Designing a nanobody against RimM

The nanobody covered a patch of strands and loops on its target, the ribosome maturation factor RimM from Oscillibacter. This surface, toward the end of the chain, combined aromatic and aliphatic side chains with several acidic ones.

Target sequence: MKLEFVPAGRIVSVHGIRGELRVLPLEGEADFLTGFQTFYLEGKAVAAASCRVHKGMALLKLEGVEDRTAAESLRGKELLIRRADAGLAQGEYFDAELIGLDVYDGETGECVGELVRVDRYPASKVYTVRGVTEFLVPAVKDAFILGVDLENNRMDIRMWEGLAE

Starting nanobody: EVQLVESGGGLVQAGGSLRLSCAASGFTASRYIFTWYRQAPGKEREWVAAIASDGTTLYADSVKGRFTISRDNSKNTVYLQMNSLKPEDTAVYYCNVELYYSPTTMEDYWGQGTQVTVSS

The predicted pose of the binder on its target:
Amino acid sequence: MKLEFVPAGRIVSVHGIRGELRVLPLEGEADFLTGFQTFYLEGKAVAAASCRVHKGMALLKLEGVEDRTAAESLRGKELLIRRADAGLAQGEYFDAELIGLDVYDGETGECVGELVRVDRYPASKVYTVRGVTEFLVPAVKDAFILGVDLENNRMDIRMWEGLAE
Amino acid sequence: EVQLVESGGGLVQAGGSLRLSCAASGFTASRYIFTWYRQAPGKEREWVAAIASDGTTLYADSVKGRFTISRDNSKNTVYLQMNSLKPEDTAVYYCNVELYYSPTTMEDYWGQGTQVTVSS
């Protein structure tokens, strides 16, 4: 489903004593987070004072979060971005927008389940589909991912022998 | 230990042919997908061709009709026959295998790549 606000990071810990947050990226790599001036935290806009990449995470300073006590209160919370601020090309989507899509066998037209998880492997993403059982689909466009239609909450995939038990 | 070793790259004139090999060893999974990927300087890695354990073959639009993927089960080797090569095919070519031990358990492995250079 197309989202107006997208979960882009999770606050996993506090860095230092001046309120800097260590943020795990939820979309792409940590450098994606460095491109935003505004985040949304529990529905409220919060300005980014600075953001830098460190060891696969973002070190983020939010305006108004000035000491360790304030920063610790945010641990575990998600940072959202507006989809419109991301500059996506037409036909691009976030992984969060794929969660909950109805998944169809592109050859037969049968519904085979619901997309429940996206995992990143070294070279490609892999989707977990939950039907009668769960199975993995390689997220390779035109090979195994035949179409994504966020407006109709639909993904079409190519089934192959290894997907069925 | 699973190992993939690519070979067969080199320099070739436009319109020429090359055959890449990916020698695989160290796995026993009966369900798998071999995929050739390529990466040109300054570009993202892209898939080229795939062959699955059920015999399914798939090709990216940019190579359909020119490239053929095949497998020799007796040698546990996957081939990419590349015909009518163009300068745009210049890249490092990588062999990848996804091994499916169950519908929800997968491991993937990569070779180190082989350079293909097509001169005009």
């Amino acid at each position: 489903m197309k989202l107006e606000f997208v979960p882009a990071g999770r606050i996993v810990s506090v860095h230092g004593i001046r309120g800097e947050l260590r943020v795990l990226p939820l979309e792409g790599e940590a450098d994606f987070l460095t491109g935003f001036q505004t985040f949304y935290l529990e529905g409220k806009a919060v300005a980014a004072a600075s953001c830098r990449v460190h060891k696969g995470m973002a070190l983020l300073k939010l305006e108004g979060v000035e000491d360790r006590t304030a920063a610790e209160s945010l641990r575990g919370k998600e940072l959202l971005i507006r989809r419109a601020d991301a500059g996506l090309a037409q036909g691009e989507y976030f992984d969060a927008e794929l969660i909950g899509l109805d998944v169809y066998d592109g050859e037969t037209g049968e519904c085979v389940g619901e997309l429940v998880r996206v995992d990143r492997y070294p070279a490609s993403k892999v989707y977990t589909v939950r039907g009668v059982t769960e199975f993995l689909v390689p997220a390779v466009k035109d090979a195994f991912i035949l179409g994504v239609d966020l407006e109709n909450n639909r993904m079409d995939i190519r089934m192959w022998e290894g997907l069925a038990e | 230990e699973v190992q993939l070793v690519e070979s067969g790259g080199g320099l070739v004139q436009a319109g020429g042919s090359l055959r890449l090999s990916c020698a695989a060893s160290g796995f026993t999974a009966s369900r798998y997908i071999f995929t050739w990927y390529r990466q040109a300087p300054g570009k993202e890695r892209e898939w080229v061709a795939a062959i699955a354990s059920d015999g399914t073959t798939l090709y990216a639009d940019s190579v359909k009709g020119r490239f053929t993927i095949s497998r020799d089960n007796s040698k546990n080797t996957v081939y990419l026959q590349m015909n009518s090569l163009k300068p745009e095919d210049t890249a490092v070519y990588y062999c990848n295998v996804e091994l499916y031990y169950s519908p929800t358990t997968m491991e993937d492995y990569w070779g180190q790549g082989t350079q293909v250079t097509v001169s005009s």

At the start, the binder's CDR1 and CDR2 loops gathered around target F144 and W160, while CDR3 reached target Y121 and P138. All structures and outcomes here were computed, not measured. Each step made substitutions in the parent, the best design so far, and was compared with it.

1. I33P/Y100F was predicted to bind much more weakly and was dropped. Binder I33 had rested against target F144 and W160, and binder Y100 against W160 too. The variant could not be placed reliably, so its contacts were unknown. Proline may have distorted the backbone, or the tyrosine hydroxyl may have mattered.

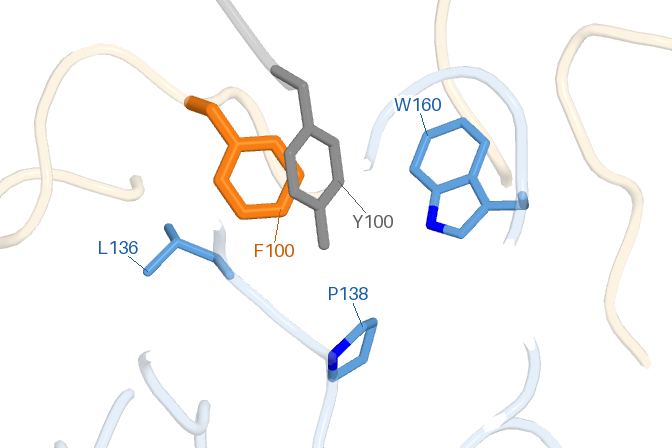
Y100F overlaid on the parent's pose, with the old side chain gray, the new one orange, and target L136, P138 and W160 blue. Only one of the repeated predictions is pictured each time, with dashes for its possible hydrogen bonds; only those that persist from model to model count as bonds in the text.

2. S53I/D54T weakened predicted binding, and the parent stayed. In CDR2, S53 had grazed target W160, while D54 had hydrogen-bonded to the backbone of target E161, despite their like charges. No dependable pose emerged. Two beta-branched side chains may have cost this loop more than removing the repulsion gained.

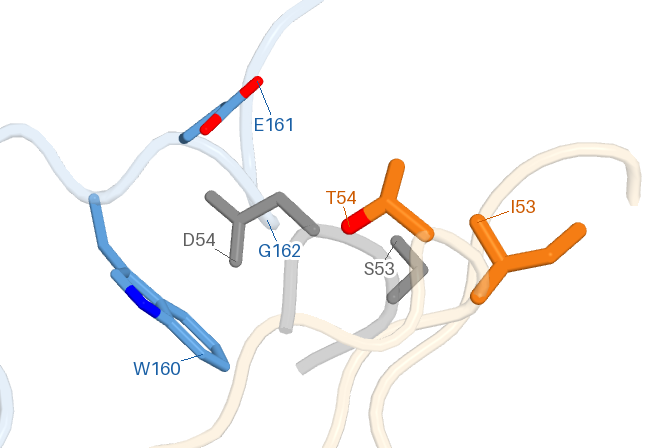
S53I/D54T beside target W160, E161 and G162.

3. With Y100M/T104S, the nanobody was predicted to bind much more weakly, so neither substitution was kept. In CDR3, Y100 had leaned on target W160 and T104 on target E134. Losing an aromatic ring and a methyl group plausibly loosened that fit, though the new pose was too uncertain to tell.

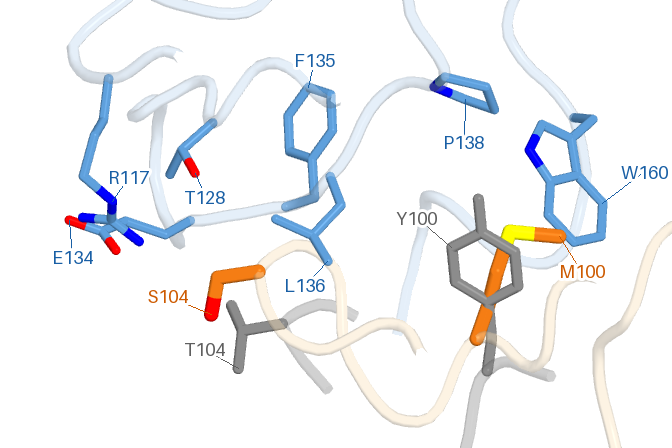
Y100M/T104S on the parent's pose, near target E134, L136, P138 and W160.

4. Y100D/P103K gave much weaker predicted binding and was discarded. Binder P103 had touched target F135 and E165, with a backbone-to-backbone hydrogen bond to target L136. The variant had no trustworthy placement. Lysine may have made CDR3 floppier, while aspartate would have put a charge where tyrosine had met target W160.

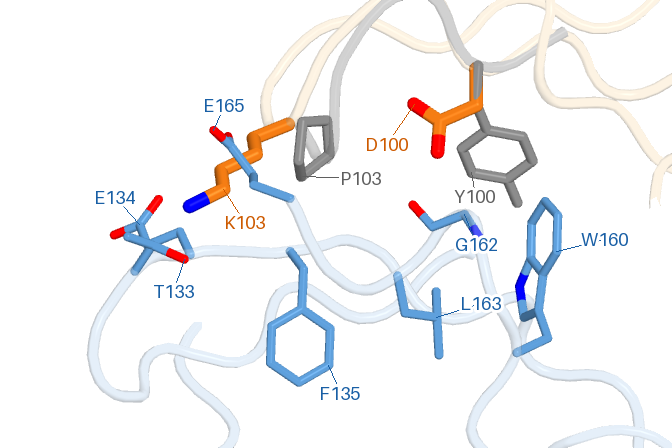
Y100D/P103K on the parent's pose, near target F135, W160 and E165.

5. For R31N/Y32R, modelled binding was much weaker, leaving the parent in place. In CDR1, R31 had hydrogen-bonded to the backbone of target A164, and Y32 had brushed target W160. The shorter asparagine may have failed to reach that backbone, but there was no reliable pose to check.

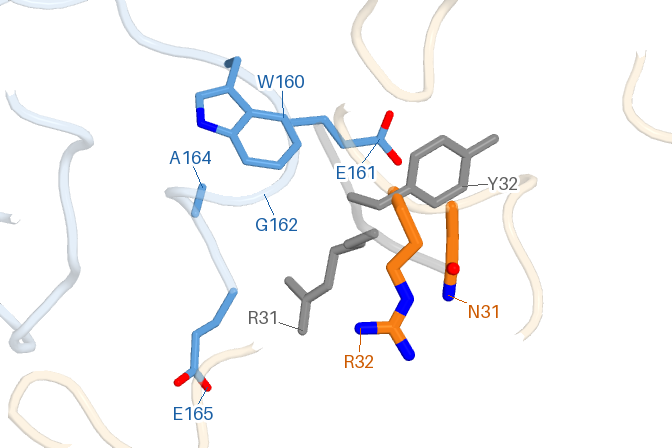
R31N/Y32R on the parent's pose, near target W160 and A164.

6. T104Y/T105D was predicted to bind much more weakly and was set aside. Binder T104 had lain against target E134, and binder T105 had just reached target L136. The new arrangement was unresolved. Tyrosine might have crowded this edge, or the aspartate might have been repelled by target E134.

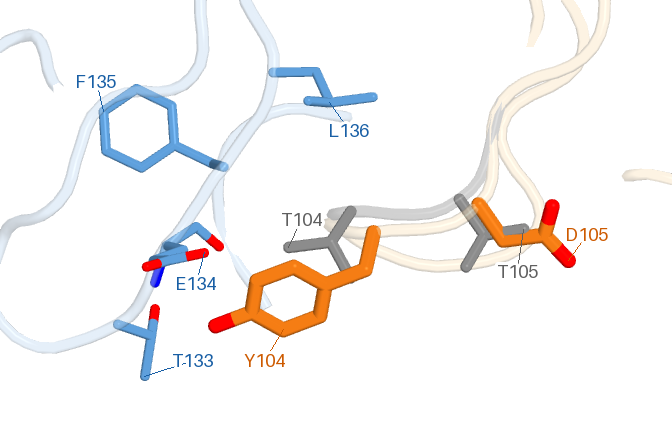
T104Y/T105D on the parent's pose, near target E134, F135 and L136.

7. Y32V/Y100K bound more weakly in the prediction and was not kept. Both binder tyrosines had met target W160, Y32 only lightly, and their replacements could not be located with confidence. A small valine and a charged lysine may have offered that flat indole ring a poorer surface.

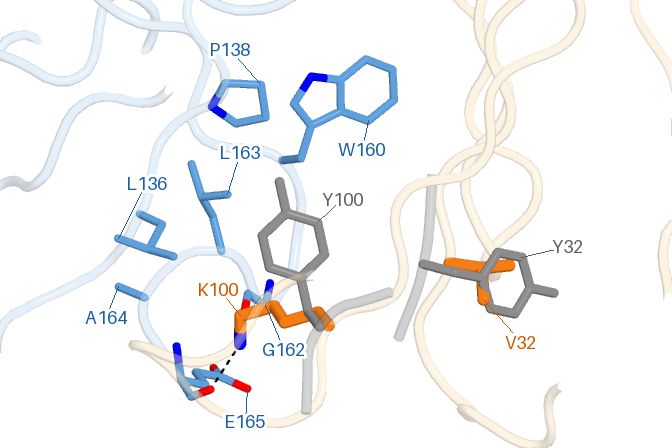
Y32V/Y100K near target L136, P138 and W160.

8. E98W/D108P was predicted to bind much more tightly and became the parent. In CDR3, E98 had packed against target P138 alone, whereas W98 spread across target S124, K125, V126, P138 and V140. Binder D108 had skimmed the surface, but P108 settled against target Y121 and S124. Trading acids for nonpolar rings probably suited this partly hydrophobic patch, although neither substitution was tested alone. Elsewhere, binder Y37 gained contact with target V140, and binder A50 and L58 with target W160, while binder W47 and D54 lost hydrogen bonds to the target backbone.

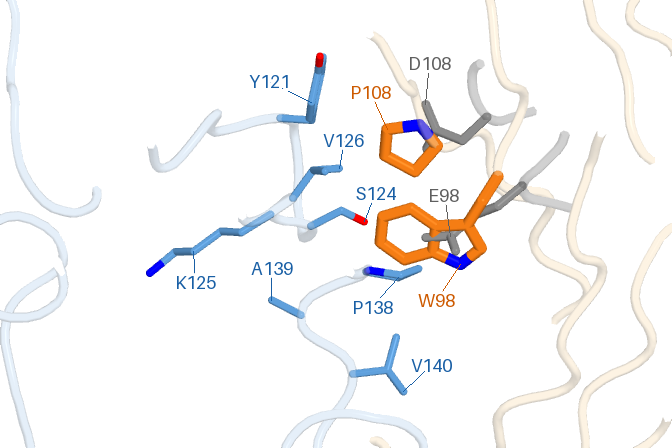
E98W/D108P with target Y121, S124, K125, V126, P138 and V140.

9. Predicted binding became much weaker with T104V/M106W, which was dropped. Binder M106 now nestled among target V126, L136 and P138, its backbone hydrogen-bonded to target Y121, while binder T104 made only glancing contacts. No convincing pose was found for the variant. Tryptophan may have been too bulky for the space methionine had filled.

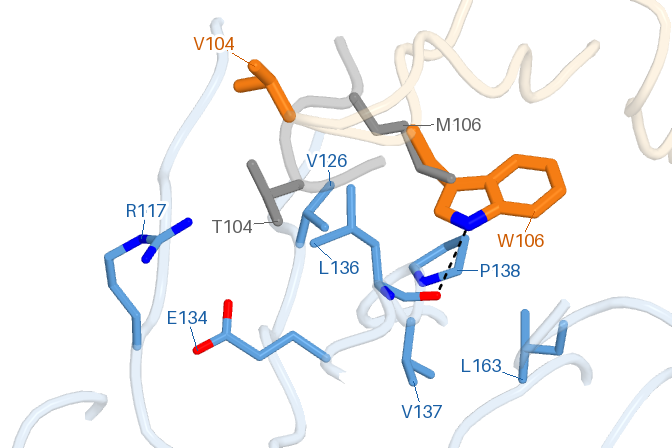
T104V/M106W near target V126, E134, L136 and P138.

10. A52F/M106L tightened predicted binding, and both substitutions were carried forward. In CDR2, A52 had touched target W160, and F52 reached target F144 as well, plausibly covering this aromatic pair better. Binder L106 preserved methionine's contacts with a less flexible side chain, so either change could have helped. New hydrogen bonds joined binder D54 to target W160 and binder Y100 to the backbone of target L136, although binder A50 and L58 drew away from W160.

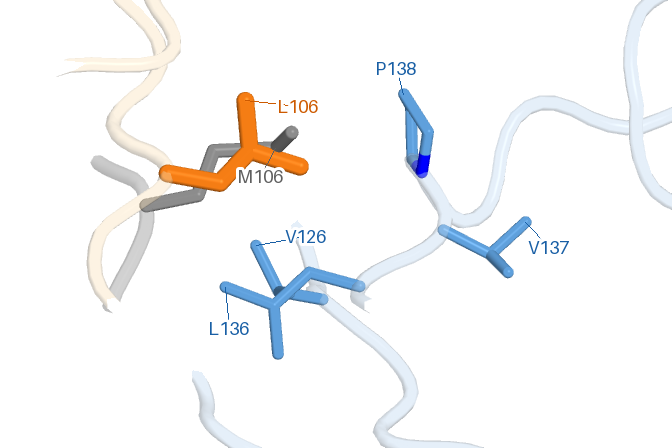
M106L among target V126, L136, V137 and P138.

11. F52Y/Y100A was predicted to bind more weakly, so the parent stood. Binder Y52 still met target F144 and W160. Binder A100 touched target W160 but lacked tyrosine's packing and hydrogen bond with target L136. The hydrogen bonds from binder D54 to target W160 and binder L106 to target Y121 also disappeared. CDR3 may have lost a brace, though the added hydroxyl at position 52 could have contributed.

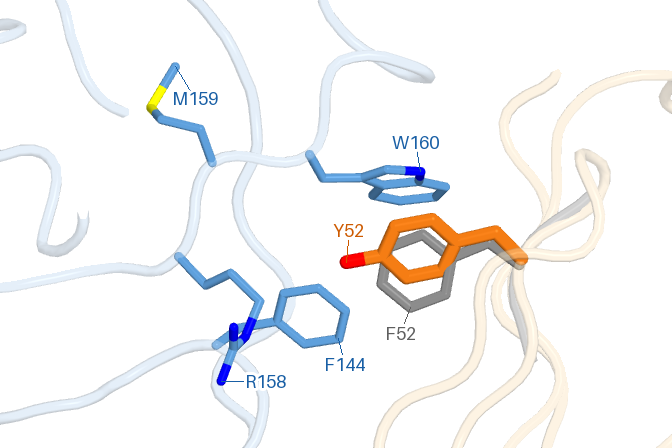
F52Y beside target F144, R158 and W160.

12. R31E/L58D left predicted binding much weaker and was discarded. In this parent, R31 had hydrogen-bonded to the backbone of target G162, and L58 had rested on target R158. Aspartate might have paired with that arginine, but no credible pose supported this. Lost packing, or added negative charge near an already acidic surface, could explain the result.

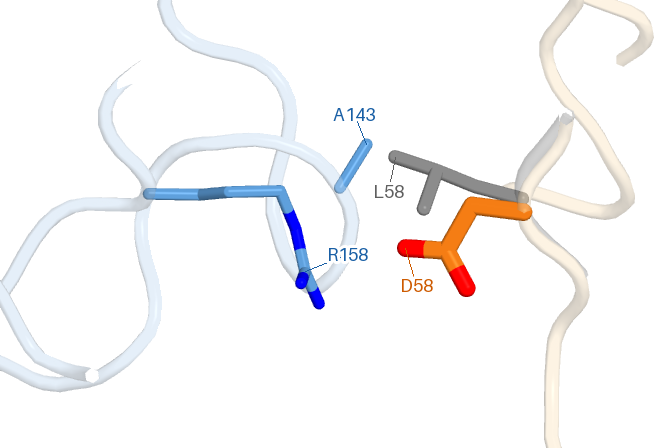
L58D on the parent's pose, near target A143 and R158.

13. F52A/W98F was predicted to bind much more weakly and went no further. Binder A52 kept target W160 but lost F144. Binder F98 held target P138 and V140 and gained F144, yet gave up S124, K125 and V126. Binder D54 also lost its hydrogen bond to target W160. The smaller side chains probably covered too little surface, though their separate costs were unknown.

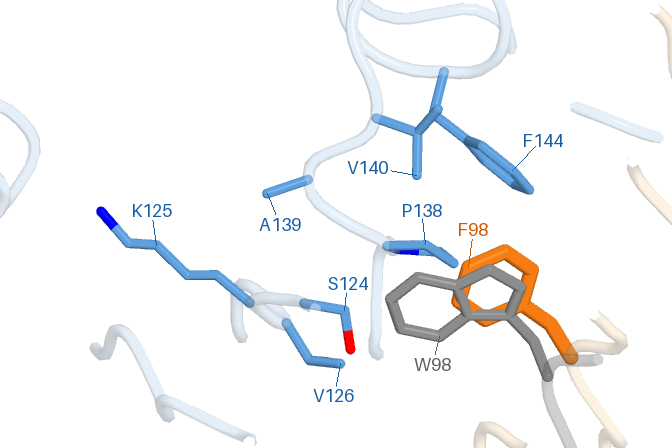
W98F with target S124, K125, V126, P138, V140 and F144.

14. With F52L/T104L, predicted binding was essentially unchanged, and the parent was retained. Binder L52 still reached target F144 and W160, while binder L104 only grazed target E134 and L136. The hydrogen bond from binder D54 to target W160 was lost. Unless L104 compensated, neither that bond nor a ring at position 52 seemed essential.

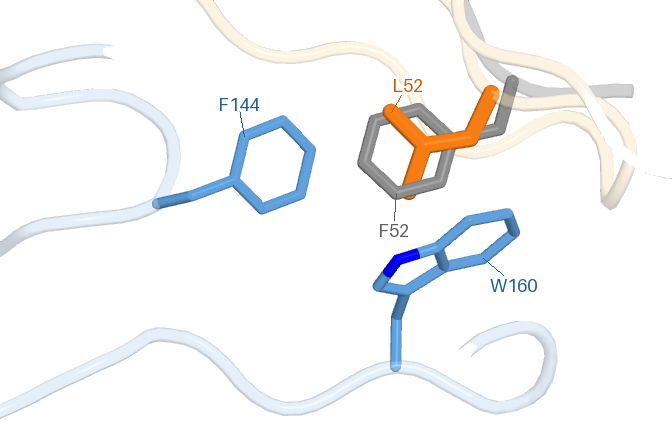
F52L beside target F144 and W160.

15. F52I/L106F was expected to bind more weakly and was not adopted. Binder I52 maintained contact with target F144 and W160. Binder F106 kept target L136 and P138 and reached W160, but lost V126 and the hydrogen bond to Y121. Binder R31, D54 and Y100 lost their hydrogen bonds too. The larger ring may have displaced CDR3, although isoleucine's branching could also have mattered.

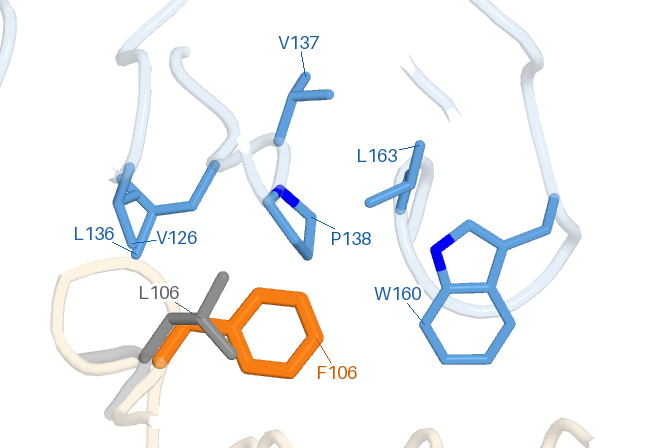
L106F near target V126, L136, P138 and W160.

The best design overall came from step 10. It carried A52F/E98W/M106L/D108P and was predicted to bind much more tightly than the start, with a confidently modelled interface.

Final nanobody: EVQLVESGGGLVQAGGSLRLSCAASGFTASRYIFTWYRQAPGKEREWVAAIFSDGTTLYADSVKGRFTISRDNSKNTVYLQMNSLKPEDTAVYYCNVWLYYSPTTLEPYWGQGTQVTVSS

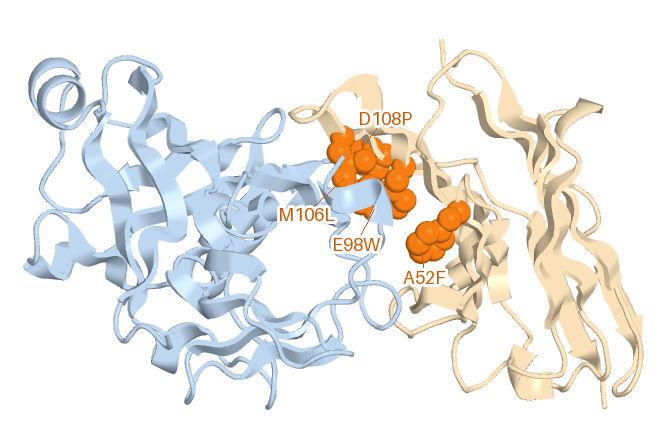
The final complex, with the target pale blue, the binder pale orange and the side chains of A52F/E98W/M106L/D108P as orange spheres.

The predictions favored nonpolar coverage of neighboring areas on RimM. Over target Y121, S124, V126, L136 and P138, they favored a broad tryptophan at binder position 98, proline at 108 and an aliphatic side chain at 106, with binder Y100 hydrogen-bonding to the target backbone. Over target F144 and W160, they favored phenylalanine or leucine at binder position 52, alongside I33. Binder R31 and L58 held the edges, while framework Y37 and W47 covered target V140.

The changes to avoid, by the same predictions, were smaller side chains at binder position 98, alanine at 52, bulky aromatics at 106, replacement of Y100 and new acids at 31, 58 or 105. Because substitutions always came in pairs, each preference at a single position remained an inference.